# Side chains at the interface of a minibinder and a DUF4916 protein

Our target was a bacterial DUF4916 domain-containing protein.

Target sequence: MSSKPIDETPDRPRHWIPDDLWRSIQRSIPIVCVDAIPVGLTTKPDGSQTVTSVGLIRRAVPAPFGEPDGSSLTGRSGWGIVGGRMRHGATFAEELARQVRETLGPAAVVTPIDPTNPTYVAQYSPHGPDSRFDATDPRQHAIGVTWIVTLVGPLSPQGEATGFHWFPVDALPPPHAFGFGQHNVVRACLERQRTMSAGDVGDTQVRGCAGVD

Starting minibinder: MTFTDAELAAMLSFLDDEWVRFVNSGDSANSAEVDARYDEAYKIVNELLRENAIAAGDPDAGLDADSDADSRYYR

A model of the two together, with the target as the first chain:
Amino acid sequence: MSSKPIDETPDRPRHWIPDDLWRSIQRSIPIVCVDAIPVGLTTKPDGSQTVTSVGLIRRAVPAPFGEPDGSSLTGRSGWGIVGGRMRHGATFAEELARQVRETLGPAAVVTPIDPTNPTYVAQYSPHGPDSRFDATDPRQHAIGVTWIVTLVGPLSPQGEATGFHWFPVDALPPPHAFGFGQHNVVRACLERQRTMSAGDVGDTQVRGCAGVD
Amino acid sequence: MTFTDAELAAMLSFLDDEWVRFVNSGDSANSAEVDARYDEAYKIVNELLRENAIAAGDPDAGLDADSDADSRYYR
């Protein structure tokens, strides 16, 4: 039995995409991923919440070459966020839950801070980050629809994750310790969350004397 | 002198373990200098891993492998 969750719609058959077709798709279109950045929150005296820690998975350091699928450098090991390619027919909520359960165990319960809107949509290029792309996916052009989330329940790293650790936001692993260049994505998400929280007043520019200094 | 992929992987694991140990110790001395030194070490090891892949004759450096089997299903 696969360690992966049972399909939530069991009355419809699942169809495997053959390798040649999959490689053609992967080379031809952007691949949509659904990603989650687990965070720890601290409540400020005014009742608002701020992100104080980030949960990261550790992906296996590549073993020596030895297996046909052991192109161990493809996904580049390192610290990373939870997530992966979105299954055909899933909603974002279903995929967030599936990615968390498959990576952090069947008892892990995910709650996005904003269930209506993703925090950030990251773009990954095979050619690395530049002025146009946040991060690197050596396999494909990937679109990471990314949520900041909280986790409840026991965590049991599994599947691609060999470990999980909470880091203070001011002590994240350095950029080259991350797989897929995901340090950039974590930073973008944290900045976006901070900016969206600061902008909750919505019309500060209307109230202030915009353009007056 | 060249390092094997296994030796380089062990170096990455060592760096990861040391970073986690440092964070867990409660030491708040994460200066920009310490960050830069750790990051440079990671960069060097990753560059050596990439050089090994190129020397092994893998022009894509193993970029096409796919281990996420569940994403391969559709309805």
């Amino acid at each position: 039995m696969s360690s992966k969750p049972i399909d939530e719609t069991p009355d419809r058959p699942r169809h495997w995409i053959p390798d040649d077709l999959w490689r053609s798709i992967q080379r031809s279109i952007p691949i949509v991923c659904v990603d989650a950045i687990p965070v720890g929150l601290t409540t400020k005296p005014d009742g608002s919440q701020t992100v104080t820690s980030v949960g990261l998975i550790r992906r296996a350091v590549p073993a020596p070459f030895g297996e046909p699928d052991g192109s161990s450098l493809t996904g580049r090991s390192g610290w990373g966020i939870v997530g992966g390619r979105m299954r055909h027919g899933a909603t974002f909520a279903e995929e967030l839950a599936r990615q968390v359960r498959e990576t952090l165990g069947p008892a892990a319960v995910v709650t996005p801070i904003d269930p209506t809107n993703p925090t950030y949509v990251a773009q990954y290029s095979p050619h690395g980050p530049d002025s146009r792309f946040d991060a690197t996916d050596p396999r494909q052009h990937a679109i990471g629809v990314t949520w900041i989330v909280t986790l409840v329940g026991p965590l049991s790293p599994q599947g691609e994750a060999t470990g999980f650790h909470w880091f203070p936001v001011d002590a994240l692993p350095p950029p080259h310790a991350f797989g897929f260049g995901q340090h950039n994505v974590v930073r973008a998400c944290l900045e976006r969350q901070r900016t969206m929280s600061a902008g909750d007043v919505g019309d500060t520019q209307v109230r202030g004397c915009a353009g007056v200094d | 002198m060249t390092f094997t992929d296994a030796e380089l992987a062990a170096m990455l694991s060592f760096l990861d373990d040391e970073w986690v140990r440092f964070v867990n110790s409660g030491d708040s001395a994460n200066s920009a200098e310490v960050d830069a030194r750790y990051d440079e070490a990671y960069k060097i090891v990753n560059e050596l891993l990439r050089e090994n892949a190129i020397a092994a004759g893998d022009p894509d450096a193993g970029l096409d492998a796919d281990s996420d089997a569940d994403s391969r299903y559709y309805r």

Every structure and outcome here was predicted by a computer model, and none was measured at the bench.

## Helix 1 and the binder's tail

The first variant combined S13D with Y74L, and was expected to leave affinity about the same. The binder's Ser13 had hydrogen-bonded to target Arg58, which aspartate only grazed. In the tail, Tyr74 had rested against target His15 and shared a backbone hydrogen bond with it, whereas leucine leaned on target Ile17. The starting design remained the parent sequence, the best so far and the basis for the next variant.

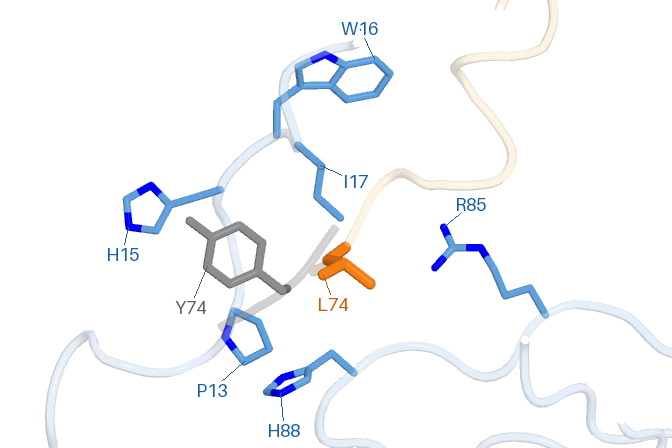
Y74L is shown with the old side chain in gray, the new one in orange, and target residues including His15, Trp16 and Ile17 in blue. These views use one predicted model apiece and draw its polar contacts as dashes; only those that persist from model to model count as bonds in the text.

Next came A6E with S13W, a pair expected to reduce affinity. Binder position 6 stayed at the fringe of target Pro64. Trp13 lay against target Arg58 and Thr162, hydrogen-bonding to the arginine through its own backbone. Its bulk may have caused the accompanying shift in pose, but the two mutations were not separated.

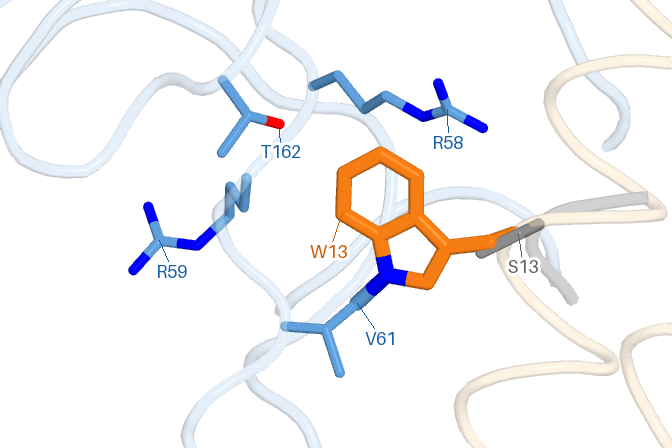
S13W appears beside target Arg58, Val61 and Thr162.

D16I made the binder far less likely to bind, by the model. Its Asp16 had nestled against target Arg58 and Trp79, forming a salt bridge with the first and a hydrogen bond with the second. An isoleucine side chain can do neither, which may be why the model found no reliable placement.

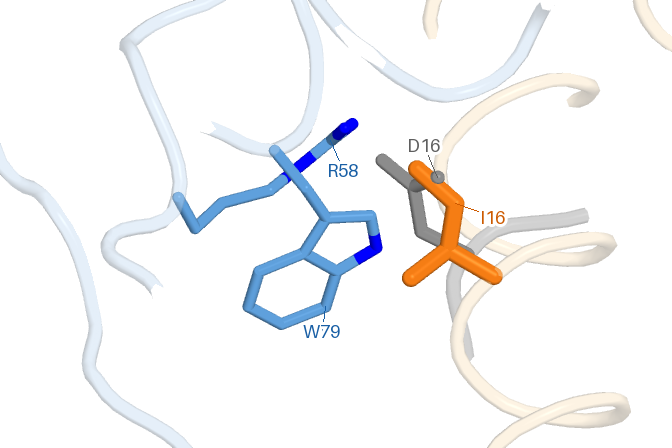
D16I is drawn with target Arg58 and Trp79.

## The faces of helices 1 and 2

In helix 2, D39V was expected to reduce affinity sharply. The binder's Asp39 had sat against target Pro174 and His176, hydrogen-bonding to both the backbone and side chain of that histidine. Valine offers no polar group for such bonds, a plausible reason that the complex became uncertain.

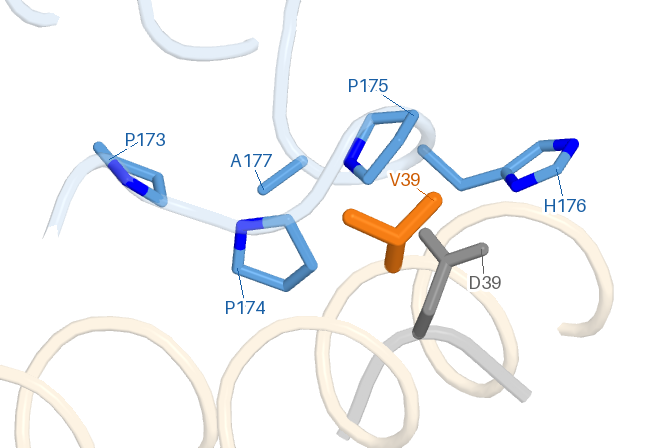
D39V is laid onto the parent's pose near target Pro174 and His176.

With V20Q, binding became less likely, by the model. Val20 of helix 1 had fitted against target Trp79, His165 and Phe167, and glutamine scarcely reached them. The binder moved, losing Asp16's packing and Asp17's salt bridge with target Arg58, along with Trp19's hydrogen bond to the backbone of target Ala171. This patch of rings seemed to prefer a nonpolar partner.

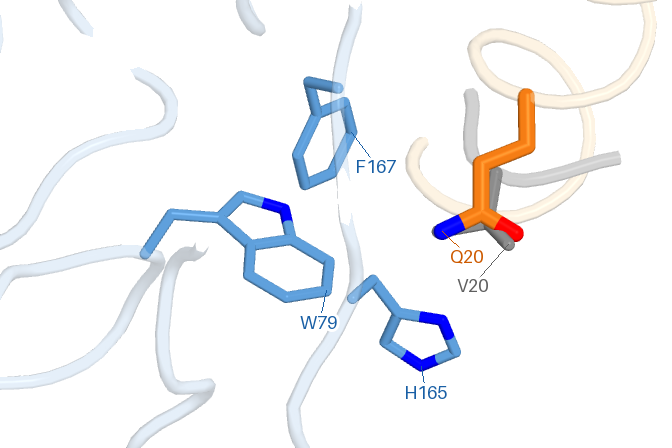
V20Q faces target Trp79, His165 and Phe167.

Pairing D16A with Y73E was expected to reduce affinity. The binder's Ala16 still touched target Trp79, but without the hydrogen bond to it or the salt bridge to target Arg58. In the tail, Tyr73 had lain against target Trp16, while glutamate found no lasting partner. Either loss could have contributed.

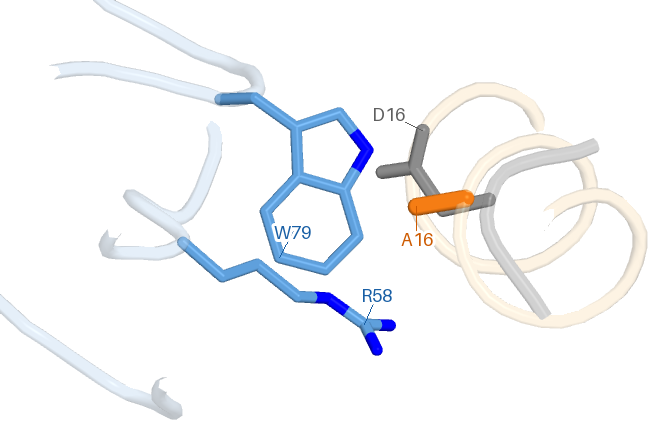
D16A is seen next to target Arg58 and Trp79.

V20I was expected to enhance affinity, and this variant became the parent sequence. Isoleucine met the same target residues as valine: Trp79, His165 and Phe167. Its extra carbon perhaps filled that patch more snugly while keeping it nonpolar. The gain came even though the pose shifted and the binder's Asp17 lost its salt bridge with target Arg58.

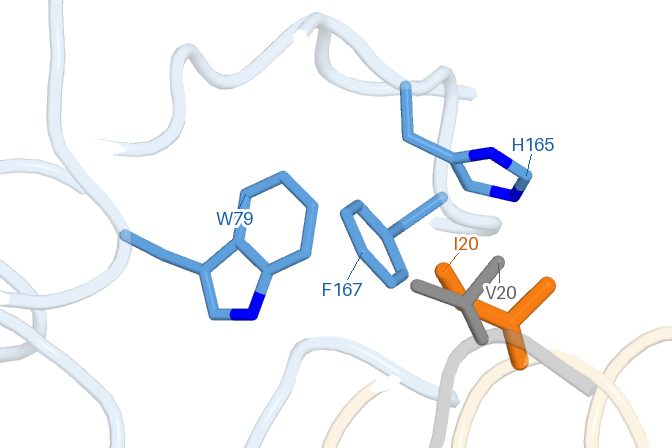
V20I is shown among target Trp79, His165 and Phe167.

On that background, D16E left the binder much less likely to bind, by the model, and no trustworthy pose emerged. Glutamate keeps the charge but is one carbon longer. The aspartate's bonds to target Arg58 and Trp79 therefore probably depended on its reach as well as its charge.

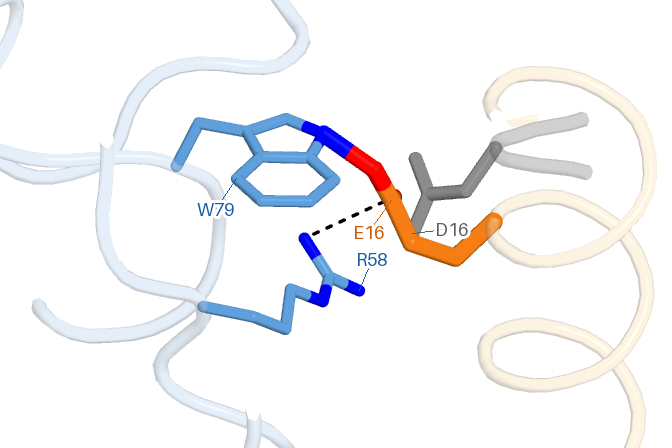
D16E appears alongside target Arg58 and Trp79.

## The long loop and the surrounding helices

D60P made no appreciable difference to expected affinity and was not kept. Although the pose moved, neither aspartate nor proline at this position in the binder's loop held a steady contact with the target.

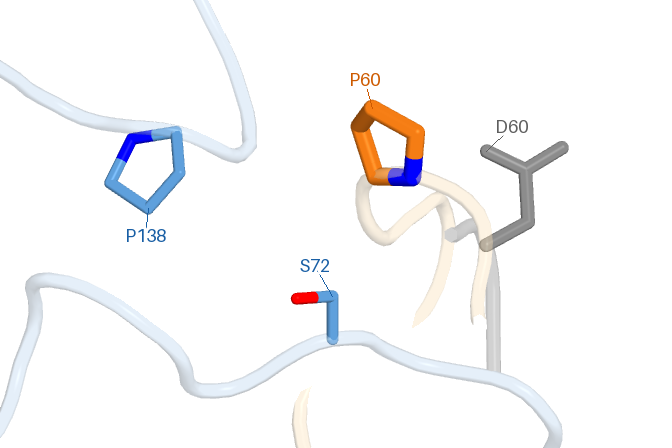
D60P is drawn near target Ser72 and Pro138, with the old binder laid onto the new pose.

Together, Y42V and D64W were expected to reduce affinity greatly. Tyr42 of helix 2 had covered target Pro174, His176 and Ala177, and Asp64 in the binder's loop had hydrogen-bonded to target Trp22. Losing a broad ring or adding a bulky one could each have done harm, and the model could not place the variant with confidence.

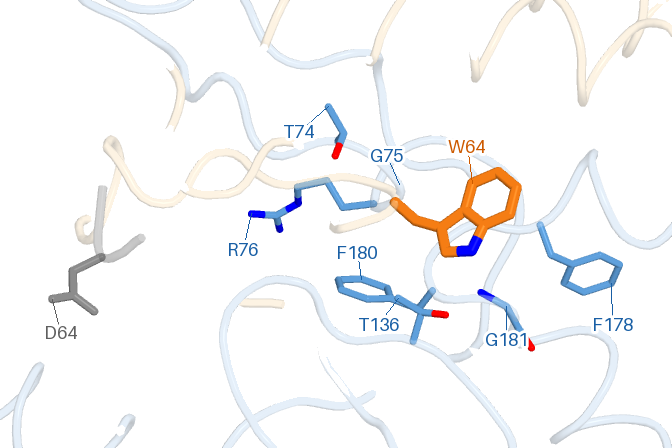
D64W is laid onto the parent's pose near target Thr74, Arg76 and Phe178.

The variant carrying L12P and D58Y was far less likely to bind, by the model, and had no dependable pose. The binder's Leu12 had only brushed target Arg58, Val61 and Ser77, while its Asp58 had rested on target Phe65. Proline lacks the backbone hydrogen that a helix needs, so damage to helix 1 was a reasonable suspicion.

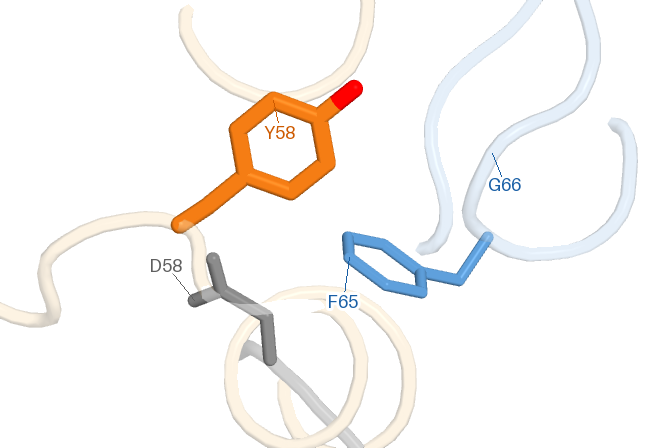
D58Y is laid onto the parent's pose beside target Phe65 and Gly66.

When D58Y came with D68Y instead, expected affinity stayed roughly level, and neither was retained. Binder position 58 traded target Phe65 for Gly66, Glu67, Pro68 and Gly70, hydrogen-bonding to the backbone of that stretch. In helix 3, position 68 gave up a salt bridge to target Arg98 and a hydrogen bond to Gln99, but also escaped the like charges of target Glu95 and Glu102. Gains and losses may have cancelled, and the result pointed toward L12P as the previous variant's problem.

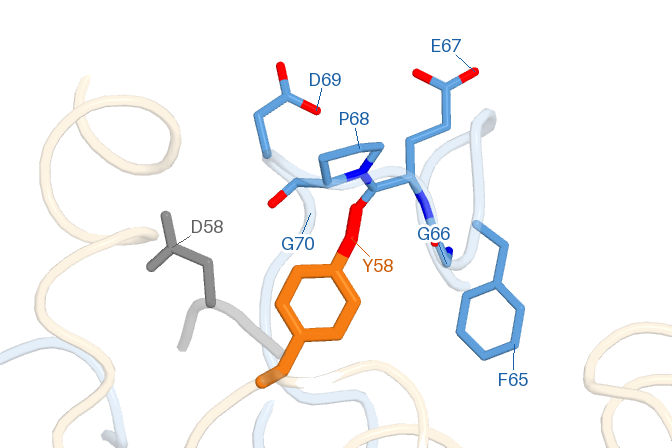
D58Y is shown with the target stretch from Phe65 to Gly70.

D5A with P59G was about as likely to bind as the parent sequence, by the model, and was set aside. There was little to lose: the binder's Asp5 had only skimmed target Val61, Pro62 and Pro64. Alanine made no stable contact, nor did either residue at binder position 59.

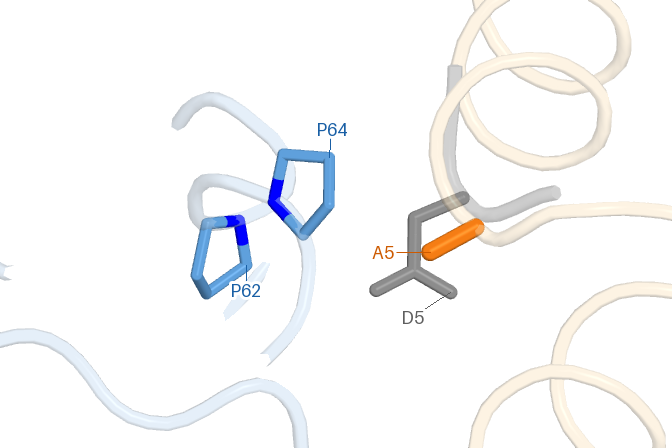
D5A appears near target Pro62 and Pro64.

For D60E, expected affinity was essentially unchanged, so the parent sequence stood. The binder's aspartate had lacked a steady partner, and the longer glutamate only just reached target Ser72 and Leu73.

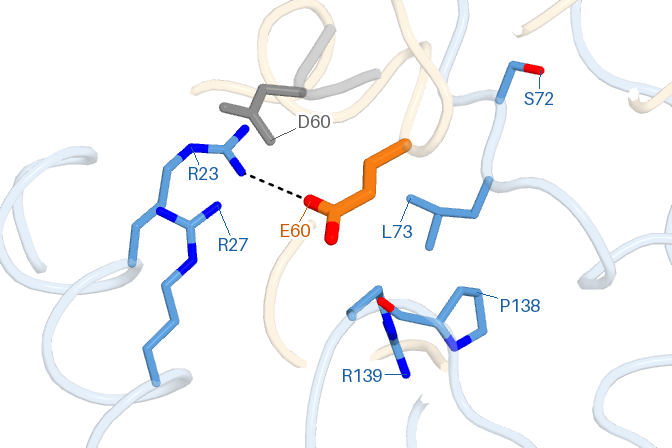
D60E is drawn near target Ser72, Leu73 and Arg139, with the old binder laid onto the new pose.

## Helix 2 and the edges of the interface

S31L and Y38F together made binding more likely, by the model, and both entered the parent sequence. The binder's Ser31 had made no lasting contact, and leucine lightly touched target Asp170. Binder position 38 grazed target Pro174 with or without its hydroxyl. These faint contacts did not explain the gain, though a shift in pose brought the binder's Trp19 against target Ala171 and its Asp35 against target Pro174. The benefit may have been indirect, and neither mutation could be credited alone.

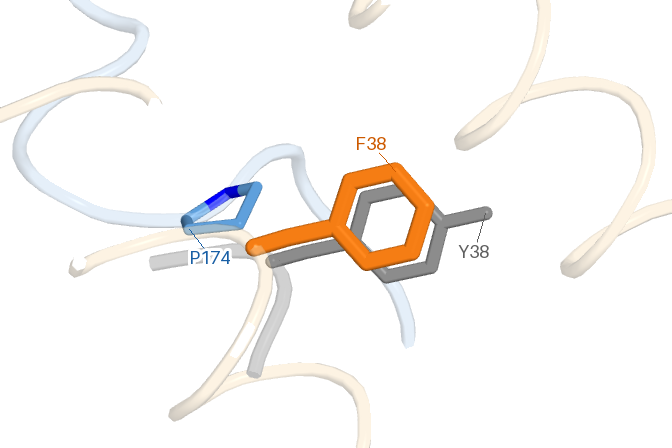
Y38F is shown beside target Pro174.

Introducing D5I and D58I left expected affinity much as it was, and neither was carried forward. In this parent, neither aspartate had a steady target partner. The binder's Ile5 glanced off target Val61 and Leu73, and its Ile58 off that same leucine, presumably burying too little surface to matter.

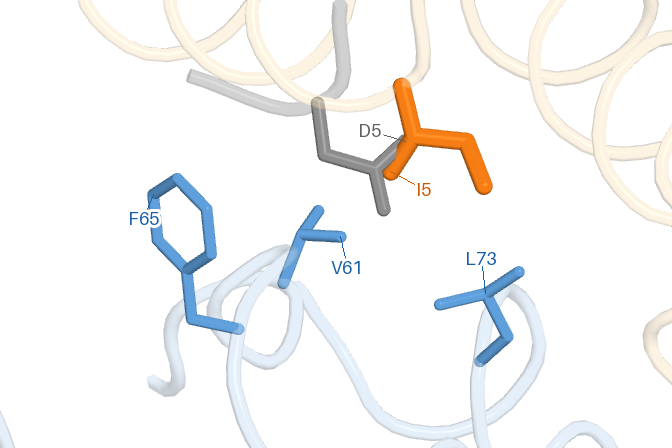
D5I appears with target Val61, Phe65 and Leu73.

D39W was expected to reduce affinity severely, and the model could not settle on a complex. The binder's Asp39 had fitted against target Pro174, Pro175 and His176, with hydrogen bonds to the histidine's backbone and side chain. Since small valine and large tryptophan both fared badly, losing those bonds seemed a better explanation than size alone.

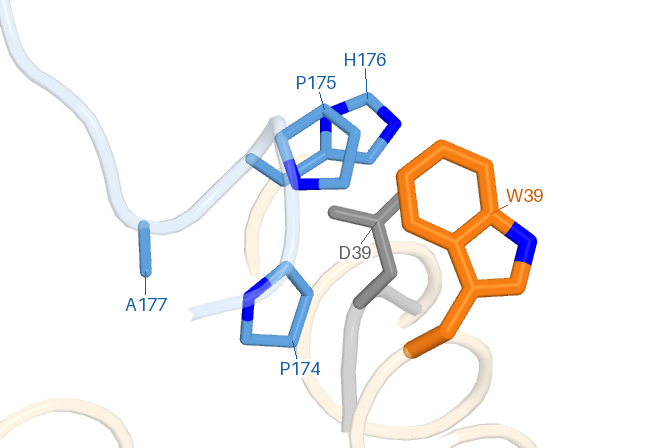
D39W is drawn with target Pro174, Pro175, His176 and Ala177.

## The interface as a whole

The best design carried V20I, S31L and Y38F, and by the model it was far more likely to bind than the starting one.

Final sequence: MTFTDAELAAMLSFLDDEWIRFVNSGDSANLAEVDARFDEAYKIVNELLRENAIAAGDPDAGLDADSDADSRYYR

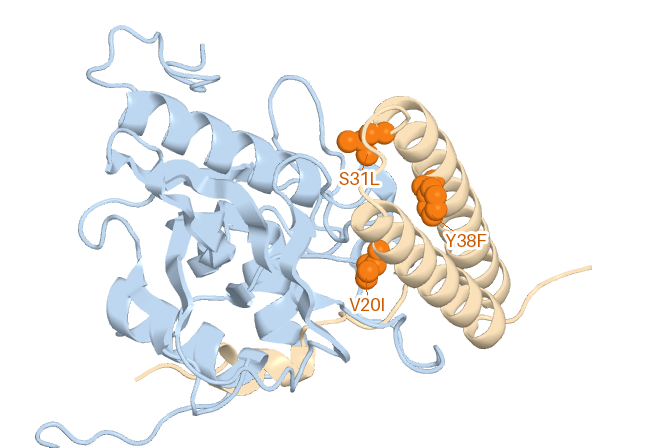
The final complex has the target in pale blue, the binder in pale orange, and the side chains that differ from the start as orange spheres.

So what did this target want from a binder? Above all, the predictions favored aspartate at binder positions 16 and 39, the first bonding to target Arg58 and Trp79, the second to target His176. At binder position 20 they favored a branched nonpolar side chain, with isoleucine against target His165 and Phe167 the best of those tried. Leu31 and Phe38 in helix 2 were favored as a pair.

The confidently predicted final complex also set the binder's aromatic Trp19 against target Phe167 and residues 171 to 174, and its Tyr42 against target Pro174, His176 and Ala177. The binder's tail, from Arg72 to Tyr74, lay along target His15 to Ile17, with Arg72 forming a salt bridge to target Asp19. None of these binder positions was tested alone.

The predictions argued against replacing either key aspartate, even with glutamate at position 16, against polar glutamine at position 20, and probably against proline within helix 1. Mutations at binder positions 5 and 58 to 60 offered no predicted gain in the variants tried.